# Shaping an antibody interface on a peroxiredoxin

The target is thioredoxin-dependent peroxiredoxin from Agaricomycetes: MAPQHPLIDKPAPSFSIPDSNGELFRFPPEKEGKPVQKPIALFFYPESGTYGCTREACQFRDALVENDIYKRSDVLVVGVSSDPVEKQNAFVEKYKLSYPVLSDTDHAVHKAYQIGRGMLGLTDARITFVIDRNGIVK

The starting antibody Fv, numbered sequentially along each chain: VH: EVQLEQSGAELMKPGASVKISCKATGYDITLQPVEWIKQRPGHSLEWIGEINPKKGKTYYNEKVKGKVTFTADASSNTAYMQLSSLTSEDSAVYYCARMYGQGLYWGQGTTLTVSS VL: DIELTQSPATLSVTPGDSVSLSCRASQSIDGDLHWYQQKSHESPRLLIKYDDERVSGIPSRFSGSGSGTDFTLSINSVETEDFGVYFCQQNEDDPMTFGGGTKLDIK

Modelled complex:
């Protein structure tokens, strides 16, 4: 039996890192000073602008329009990679992404979420966390 | 059902202005940009530009700067394209569209006829 | 701007024939070539996205292939409802651009 990710059933780590506009994004996001109580899809991907990462980002964008589960649950989508803010801005603008895309250049958030490396250890791994309304990783 | 519904055909005189609407049904229009495309017989399909309805941010094809204006109204879930100073070269079918992947899902089209 | 050149301009076939429609780009396209069908008096319908990925609900007789500058839409065993105009479209570079179309006619 393959081990599950260590964060399963634990609180999602908090963080603050820049979004594609260079503005600090606080996770979990807050409304009126309190964390929002919405499910969150927090996806980590290796590099903005590559084939697989672009298709994944567009799939999340389109799911917010078309997927009944996403629509009924009012899910928030947040993307994260180690790319600099300027590259995230170009990615968001080119592919018309409707959700925050964050820049973790020092890998602090990747470390907190225990994101491994891809094949040969050259790139960050691709993983999506589903975080429930109470901030617990499922 | 997710779709884009456009306003009906328009018959206009040269020099006038017209406003074509594009209403999103089944989704919040602010979740995606709205693309606008012109189809004229004997010519290739031409991208006119786009509007991001959430921020009102617009991008226009260089060829149509000054001719078109995009707006959107989130409360009515509708995007608009206004064409000004109409000429016979503006006679075409105009489409709004939304993204699916990097391809497009299209509205039904609005025929504009400009004749003296 | 990336130019897309489609050939042939018109292709006349009998139902049951298999056909290939060509789209050639003026510069290399990396996975952002899309195909549409437009029947008379209708808006374009997305068939294939990302060079070769069939959209849900599109019959398996339609397939996309190619890379770089040369792309092909194939229709195995053409049916009567397939007659119409087929366009390619790129979204690699701004502005997005379209081919001139290939008209598929009954012989």
């Amino acid at each position: 039996m393959a081990p599950q990710h260590p964060l399963i059933d634990k609180p999602a780590p908090s963080f603050s890192i820049p979004d594609s506009n260079g503005e600090l994004f606080r996770f979990p996001p807050e409304k009126e000073g309190k964390p929002v109580q919405k499910p969150i899809a927090l996806f980590f991907y290796p590099e903005s602008g590559t084939y697989g990462c672009t298709r994944e980002a567009c799939q999340f964008r389109d799911a917010l329009v078309e997927n009944d589960i996403y629509k009924r649950s009012d899910v928030l989508v947040v993307g994260v990679s180690s790319d600099p803010v300027e590259k995230q801005n170009a990615f968001v603008e080119k592919y018309k992404l409707s959700y925050p895309v964050l820049s973790d250049t020092d890998h602090a958030v990747h470390k907190a979420y225990q994101i491994g490396r891809g094949m040969l250890g050259l790139t960050d791994a691709r993983i999506t966390f589903v975080i429930d309304r109470n901030g617990i990783v499922k | 059902e997710v779709q884009l519904e456009q306003s009906g055909a328009e018959l206009m005189k040269p020099g006038a202005s017209v406003k074509i609407s594009c209403k999103a049904t089944g989704y919040d229009i602010t979740l995606q940009p709205v693309e606008w495309i012109k189809q004229r017989p004997g010519h290739s399909l031409e991208w006119i530009g786009e509007i991001n309805p959430k921020k009102g941010k617009t991008y226009y094809n260089e060829k149509v700067k000054g001719k078109v204006t995009f707006t959107a109204d989130a409360s009515s879930n509708t995007a608009y394209m206004q064409l000004s100073s109409l000429t016979s070269e503006d006679s075409a079918v105009y489409y709004c569209a939304r993204m699916y992947g990097q391809g497009l899902y299209w509205g039904q089209g609005t025929t504009l006829t400009v004749s003296s | 701007d990336i130019e897309l050149t489609q050939s042939p301009a018109t292709l006349s076939v009998t139902p049951g024939d298999s056909v290939s429609l060509s789209c050639r780009a003026s510069q290399s396209i990396d996975g952002d070539l899309h195909w549409y069908q437009q029947k008379s008096h209708e808006s374009p319908r997305l068939l294939i996205k990302y060079d070769d990925e069939r959209v849900s609900g599109i019959p398996s007789r339609f397939s996309g292939s190619g890379s770089g500058t040369d792309f092909t839409l194939s229709i195995n065993s053409v049916e009567t409802e397939d007659f119409g105009v087929y366009f390619c479209q790129q979204n690699e570079d701004d502005p997005m651009t379209f081919g001139g179309g290939t008209k598929l006619d009954i012989k």

All structures here are computed rather than measured, so every effect on binding is a prediction.

## Salt bridges and loop contacts

Q: What does R to S at position 98 of VH do?

A: Predicted binding is sharply reduced. In the starting design, our baseline, this CDR-H3 arginine rests against target E66 and forms a salt bridge with it. Serine is short and uncharged, which probably explains the loss, though the variant has no reliable pose to inspect.

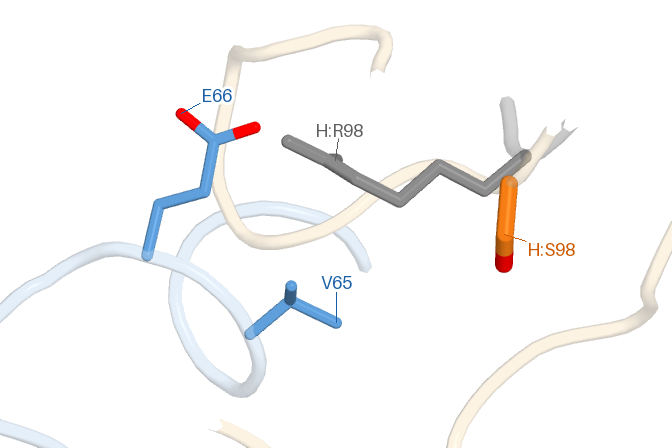
R to S at VH 98, overlaid on the baseline pose near target V65 and E66, with the old side chain gray, the new one orange and target residues blue. Throughout, dashed lines are the polar contacts of just the one model drawn; only those that persist from model to model count as bonds in the text.

Q: How about E to N at position 50 of VH?

A: The variant is far less likely to bind, by the model. This CDR-H2 glutamate lies against target K96 and pairs with its positive charge. Neutral asparagine cannot form that salt bridge, a plausible reason why the model finds no convincing pose.

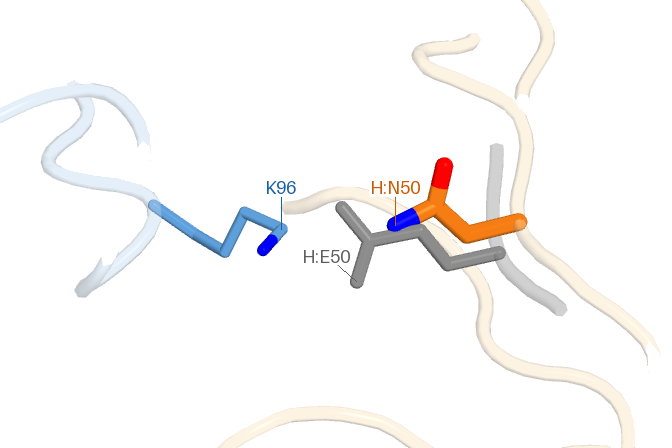
E to N at VH 50, beside target K96.

Q: What follows from Y to A at position 27 and G to V at position 101, both in VH?

A: The pair scores far below the baseline. VH Y27 covers target V65, while the backbone of VH G101 hydrogen-bonds to target R61 and D62. Alanine offers less surface and valine may crowd that close approach, but the pose is uncertain and the two effects cannot be separated.

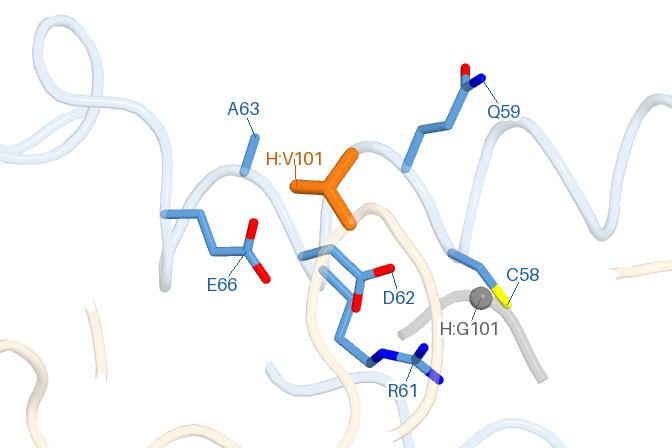
G to V at VH 101, overlaid on the baseline pose near target C58, R61 and D62.

## CDR-H3 and its surroundings

Q: What happens with M to L at position 99 of VH?

A: Predicted affinity is higher. Methionine touches only target R61, whereas leucine also meets target K96. Both target side chains have hydrocarbon stems beneath their charged tips, and branched leucine seems to fit against the two at once. Leucine joins the baseline.

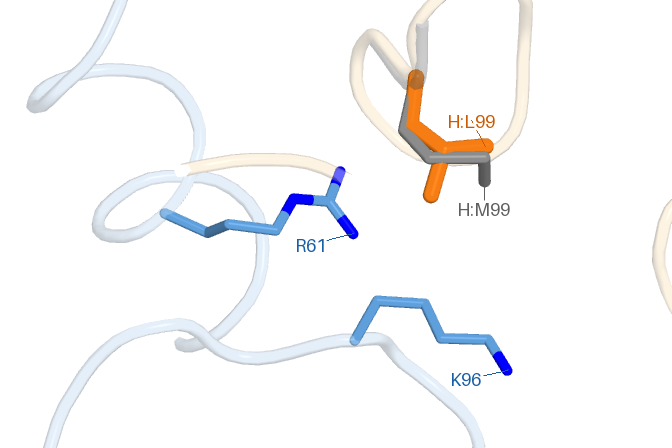
M to L at VH 99, with target R61 and K96.

Q: And Y to H at position 100 of VH?

A: This replacement is predicted to be helpful. Tyrosine leans on target D62 and E66, while histidine hydrogen-bonds to E66, and VH R98 gains contact with target V65. A smaller polar ring may suit this acidic patch better. The baseline now carries histidine too.

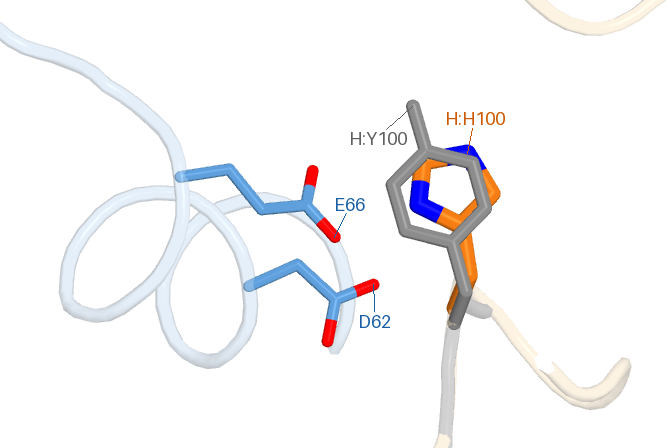
Y to H at VH 100, with target D62 and E66.

Q: Does L to R at position 99 of VH change anything?

A: Predicted binding is essentially unchanged. Like leucine, arginine touches target R61 and K96, but it brings a positive charge close to R61. Keeping both contacts may matter more here than the charge does. Leucine stays.

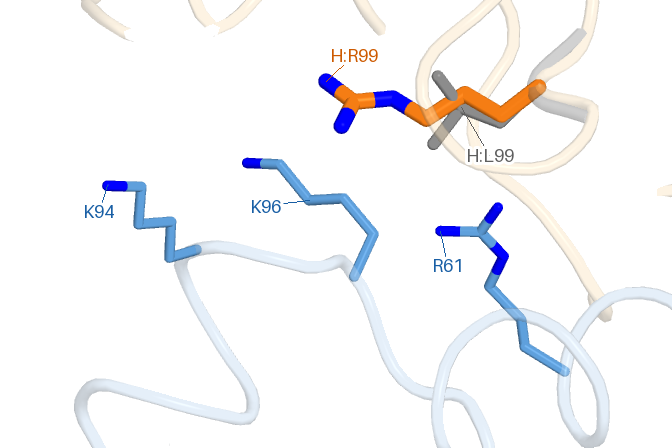
L to R at VH 99, near target R61, K94 and K96.

Q: What about L to H at position 99 together with Q to V at position 102, both in VH?

A: Predicted affinity is much lower. Histidine keeps leucine's contact with target K96 but loses R61. Valine touches target Y95 as glutamine does, and VL Y50 gains contact with target Y51. Losing R61 may contribute, but either replacement could be responsible.

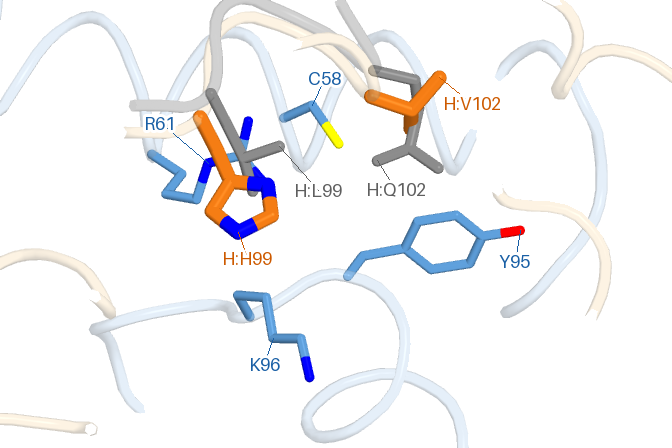
L to H at VH 99 and Q to V at VH 102, with target C58, R61, Y95 and K96.

Q: How do E to Y at position 35 and Q to M at position 102 of VH fare together?

A: The variant scores above the baseline. At position 35 in CDR-H1, glutamate has no lasting target contact and tyrosine only grazes target K96. Methionine keeps glutamine's contact with target Y95 and adds C58, plausible partners for a flexible, nonpolar chain. VH E50 stops nestling against K96 but retains its salt bridge. Neither replacement can take sole credit, and both are carried forward.

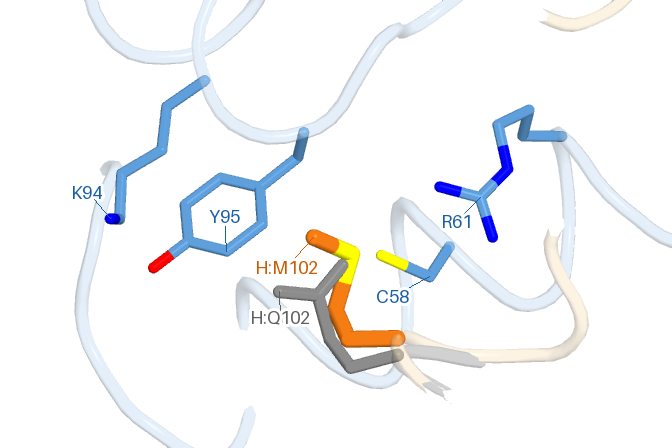
Q to M at VH 102, among target C58, R61, K94 and Y95.

## CDR-H1 and the flanks of CDR-H3

Q: What does Y to R at position 27 of VH bring?

A: Predicted binding is reduced. Arginine preserves tyrosine's contact with target V65 and adds a hydrogen bond to its backbone, but sits near the like charge of target K71. VL E92 also loses its backbone hydrogen bond to target K94. These costs may outweigh the new bond, and tyrosine remains.

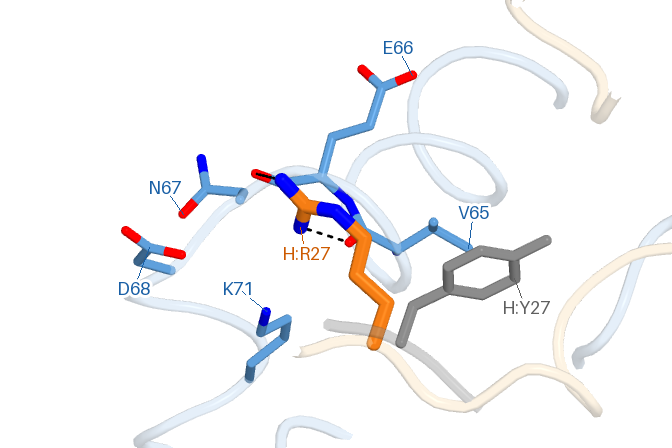
Y to R at VH 27, near target V65, E66 and K71.

Q: What is the effect of Y to F at position 105 of VH?

A: The replacement is predicted to be harmless, with no clear gain. Either ring merely brushes target E66, so the hydroxyl appears to contribute little. The baseline keeps tyrosine.

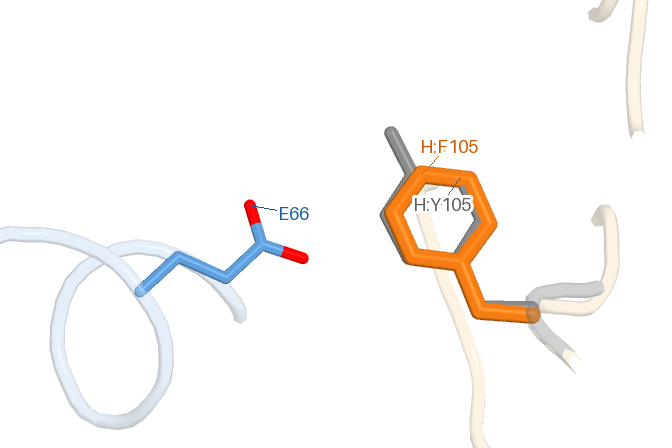
Y to F at VH 105, beside target E66.

Q: And G to S at position 26 of VH?

A: It scores about level with the baseline. The hydrogen bond to target K71 runs through the backbone, which serine supplies just as glycine does. VH R98 loses contact with target V65 at no evident cost. Glycine stays.

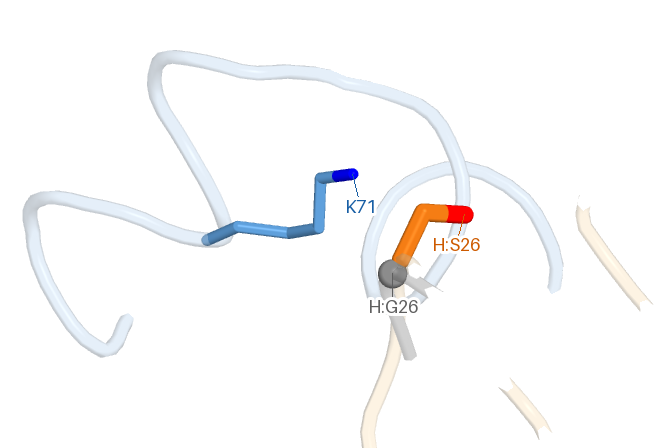
G to S at VH 26, beside target K71.

Q: What comes of M to Y at position 102 of VH?

A: The variant is less likely to bind, by the model. Tyrosine keeps methionine's contacts with target C58 and Y95 and adds T54, so the contacts alone do not explain the drop. A rigid ring may fit less comfortably than a flexible chain. Methionine is retained.

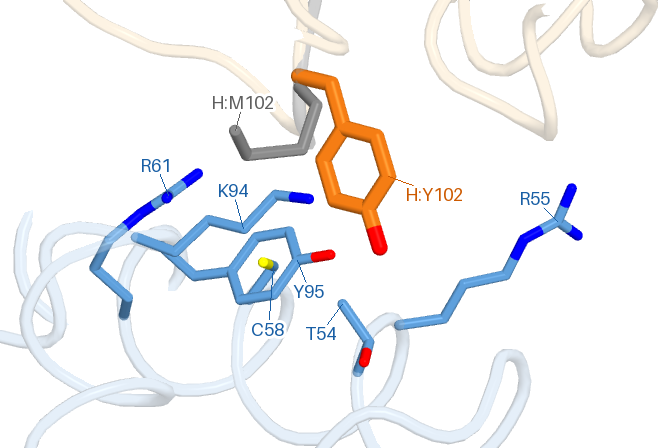
M to Y at VH 102, near target T54, C58 and Y95.

Q: How does G to F at position 26 of VH compare?

A: Predicted affinity is about the same. The backbone bond to target K71 persists and the ring finds no new partner. As with serine, the side chain seems to matter little, and the baseline keeps glycine.

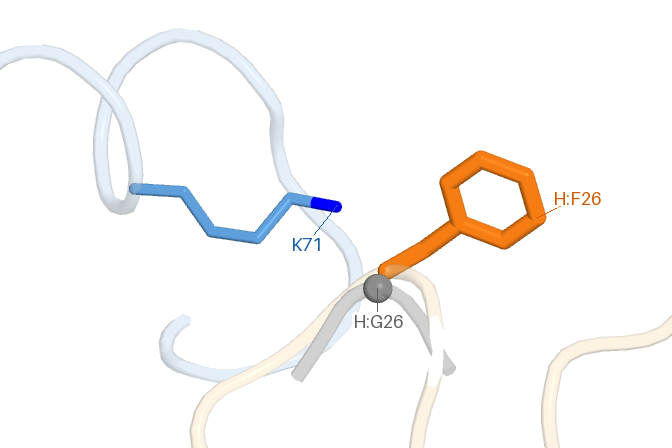
G to F at VH 26, beside target K71.

## The helix bearing D62, V65 and E66

Q: What happens with H to D at position 100 and G to E at position 101 of VH?

A: The pair is predicted to be very harmful. In the baseline, histidine hydrogen-bonds to target E66, and the glycine backbone to target R61 and D62. Two added acids could repel D62 and E66, and glutamate needs room that glycine does not. With no trustworthy pose and both changes made at once, the cause remains uncertain.

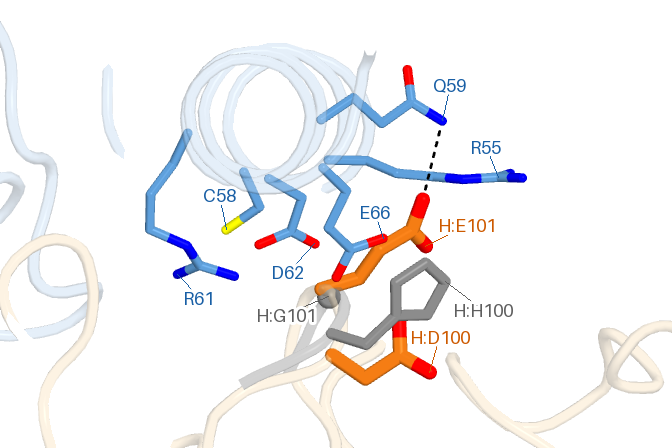
H to D at VH 100 and G to E at VH 101, near target R61, D62 and E66.

Q: What about L to I at position 31 of VH?

A: Predicted binding holds roughly steady. Both isomers sit against target L64 and V65, suggesting that this nonpolar patch accepts either branching pattern. Leucine remains.

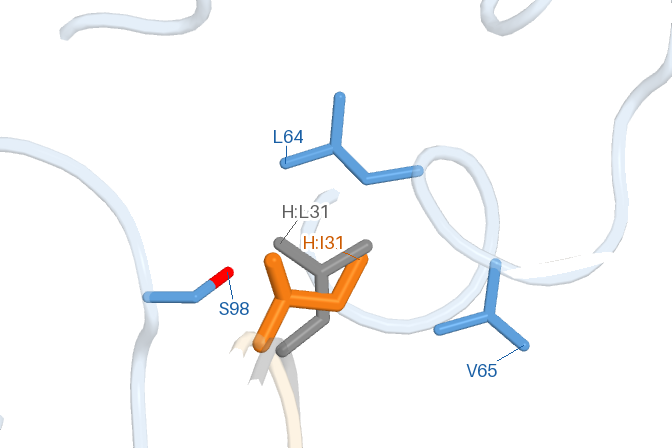
L to I at VH 31, with target L64, V65 and S98.

Q: What do R to I at position 98 and Y to G at position 105 of VH do together?

A: The variant scores far below the baseline. Isoleucine gives up arginine's salt bridge to target E66 and only skims V65. Glycine loses tyrosine's faint touch on E66, and VH Q32 loses its hydrogen bond to target D62. The missing salt bridge is a likely contributor, given the serine result at position 98, though removing the ring could matter too.

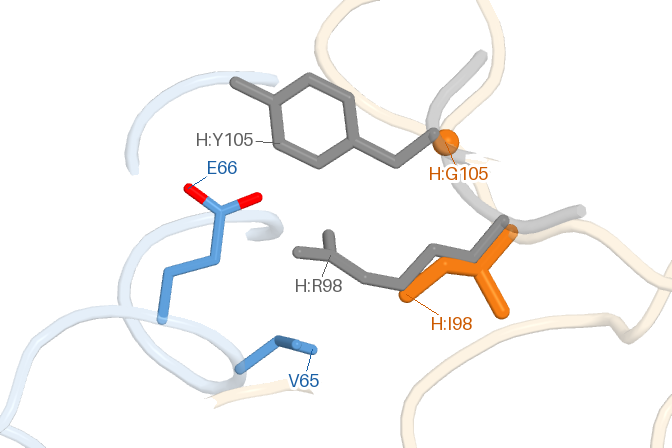
R to I at VH 98 and Y to G at VH 105, with target V65 and E66.

## The whole interface

The best design overall is: VH: EVQLEQSGAELMKPGASVKISCKATGYDITLQPVYWIKQRPGHSLEWIGEINPKKGKTYYNEKVKGKVTFTADASSNTAYMQLSSLTSEDSAVYYCARLHGMGLYWGQGTTLTVSS VL: DIELTQSPATLSVTPGDSVSLSCRASQSIDGDLHWYQQKSHESPRLLIKYDDERVSGIPSRFSGSGSGTDFTLSINSVETEDFGVYFCQQNEDDPMTFGGGTKLDIK

It carries four VH replacements: E to Y at position 35, M to L at 99, Y to H at 100 and Q to M at 102. It is far more likely to bind than the starting design, by the model, and its interface is predicted with confidence.

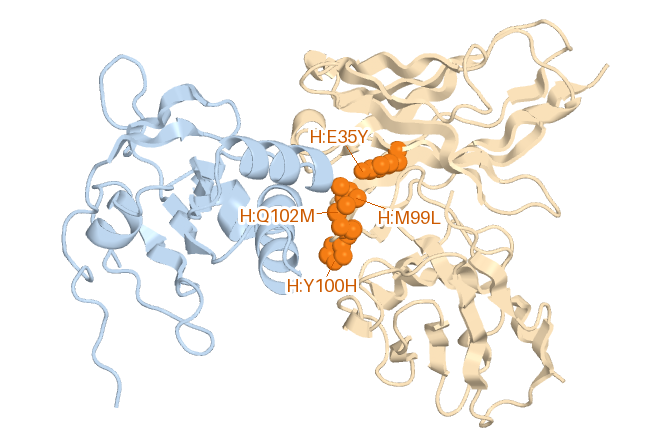
The final complex, with the target pale blue, the binder pale orange and side chains that differ from the start as orange spheres.

The predictions favor opposite charges at two anchors: VH R98 for target E66, and VH E50 for target K96. In CDR-H3, they favor leucine at VH 99 spanning target R61 and K96, with arginine tolerated, and a hydrogen-bonding histidine at VH 100 facing E66. Glycine at VH 101 bonds through its backbone to R61 and D62, though it is never replaced alone. Flexible methionine at VH 102, introduced alongside VH Y35, covers target C58 and Y95.

The target's L64 and V65 patch suits nonpolar partners, with tyrosine at VH 27 and leucine or isoleucine at VH 31, while VH Q32 hydrogen-bonds to target D62. VH 26 accepts small or large side chains, and VH 105 takes tyrosine or phenylalanine. VL G31 and Y50 meet target R55 and VL E92 meets target K94, but these positions are untested.

The model argues against neutralizing either anchor, placing a pair of acids at VH 100 and 101, putting arginine at VH 27 near target K71, or using bulky tyrosine at VH 102.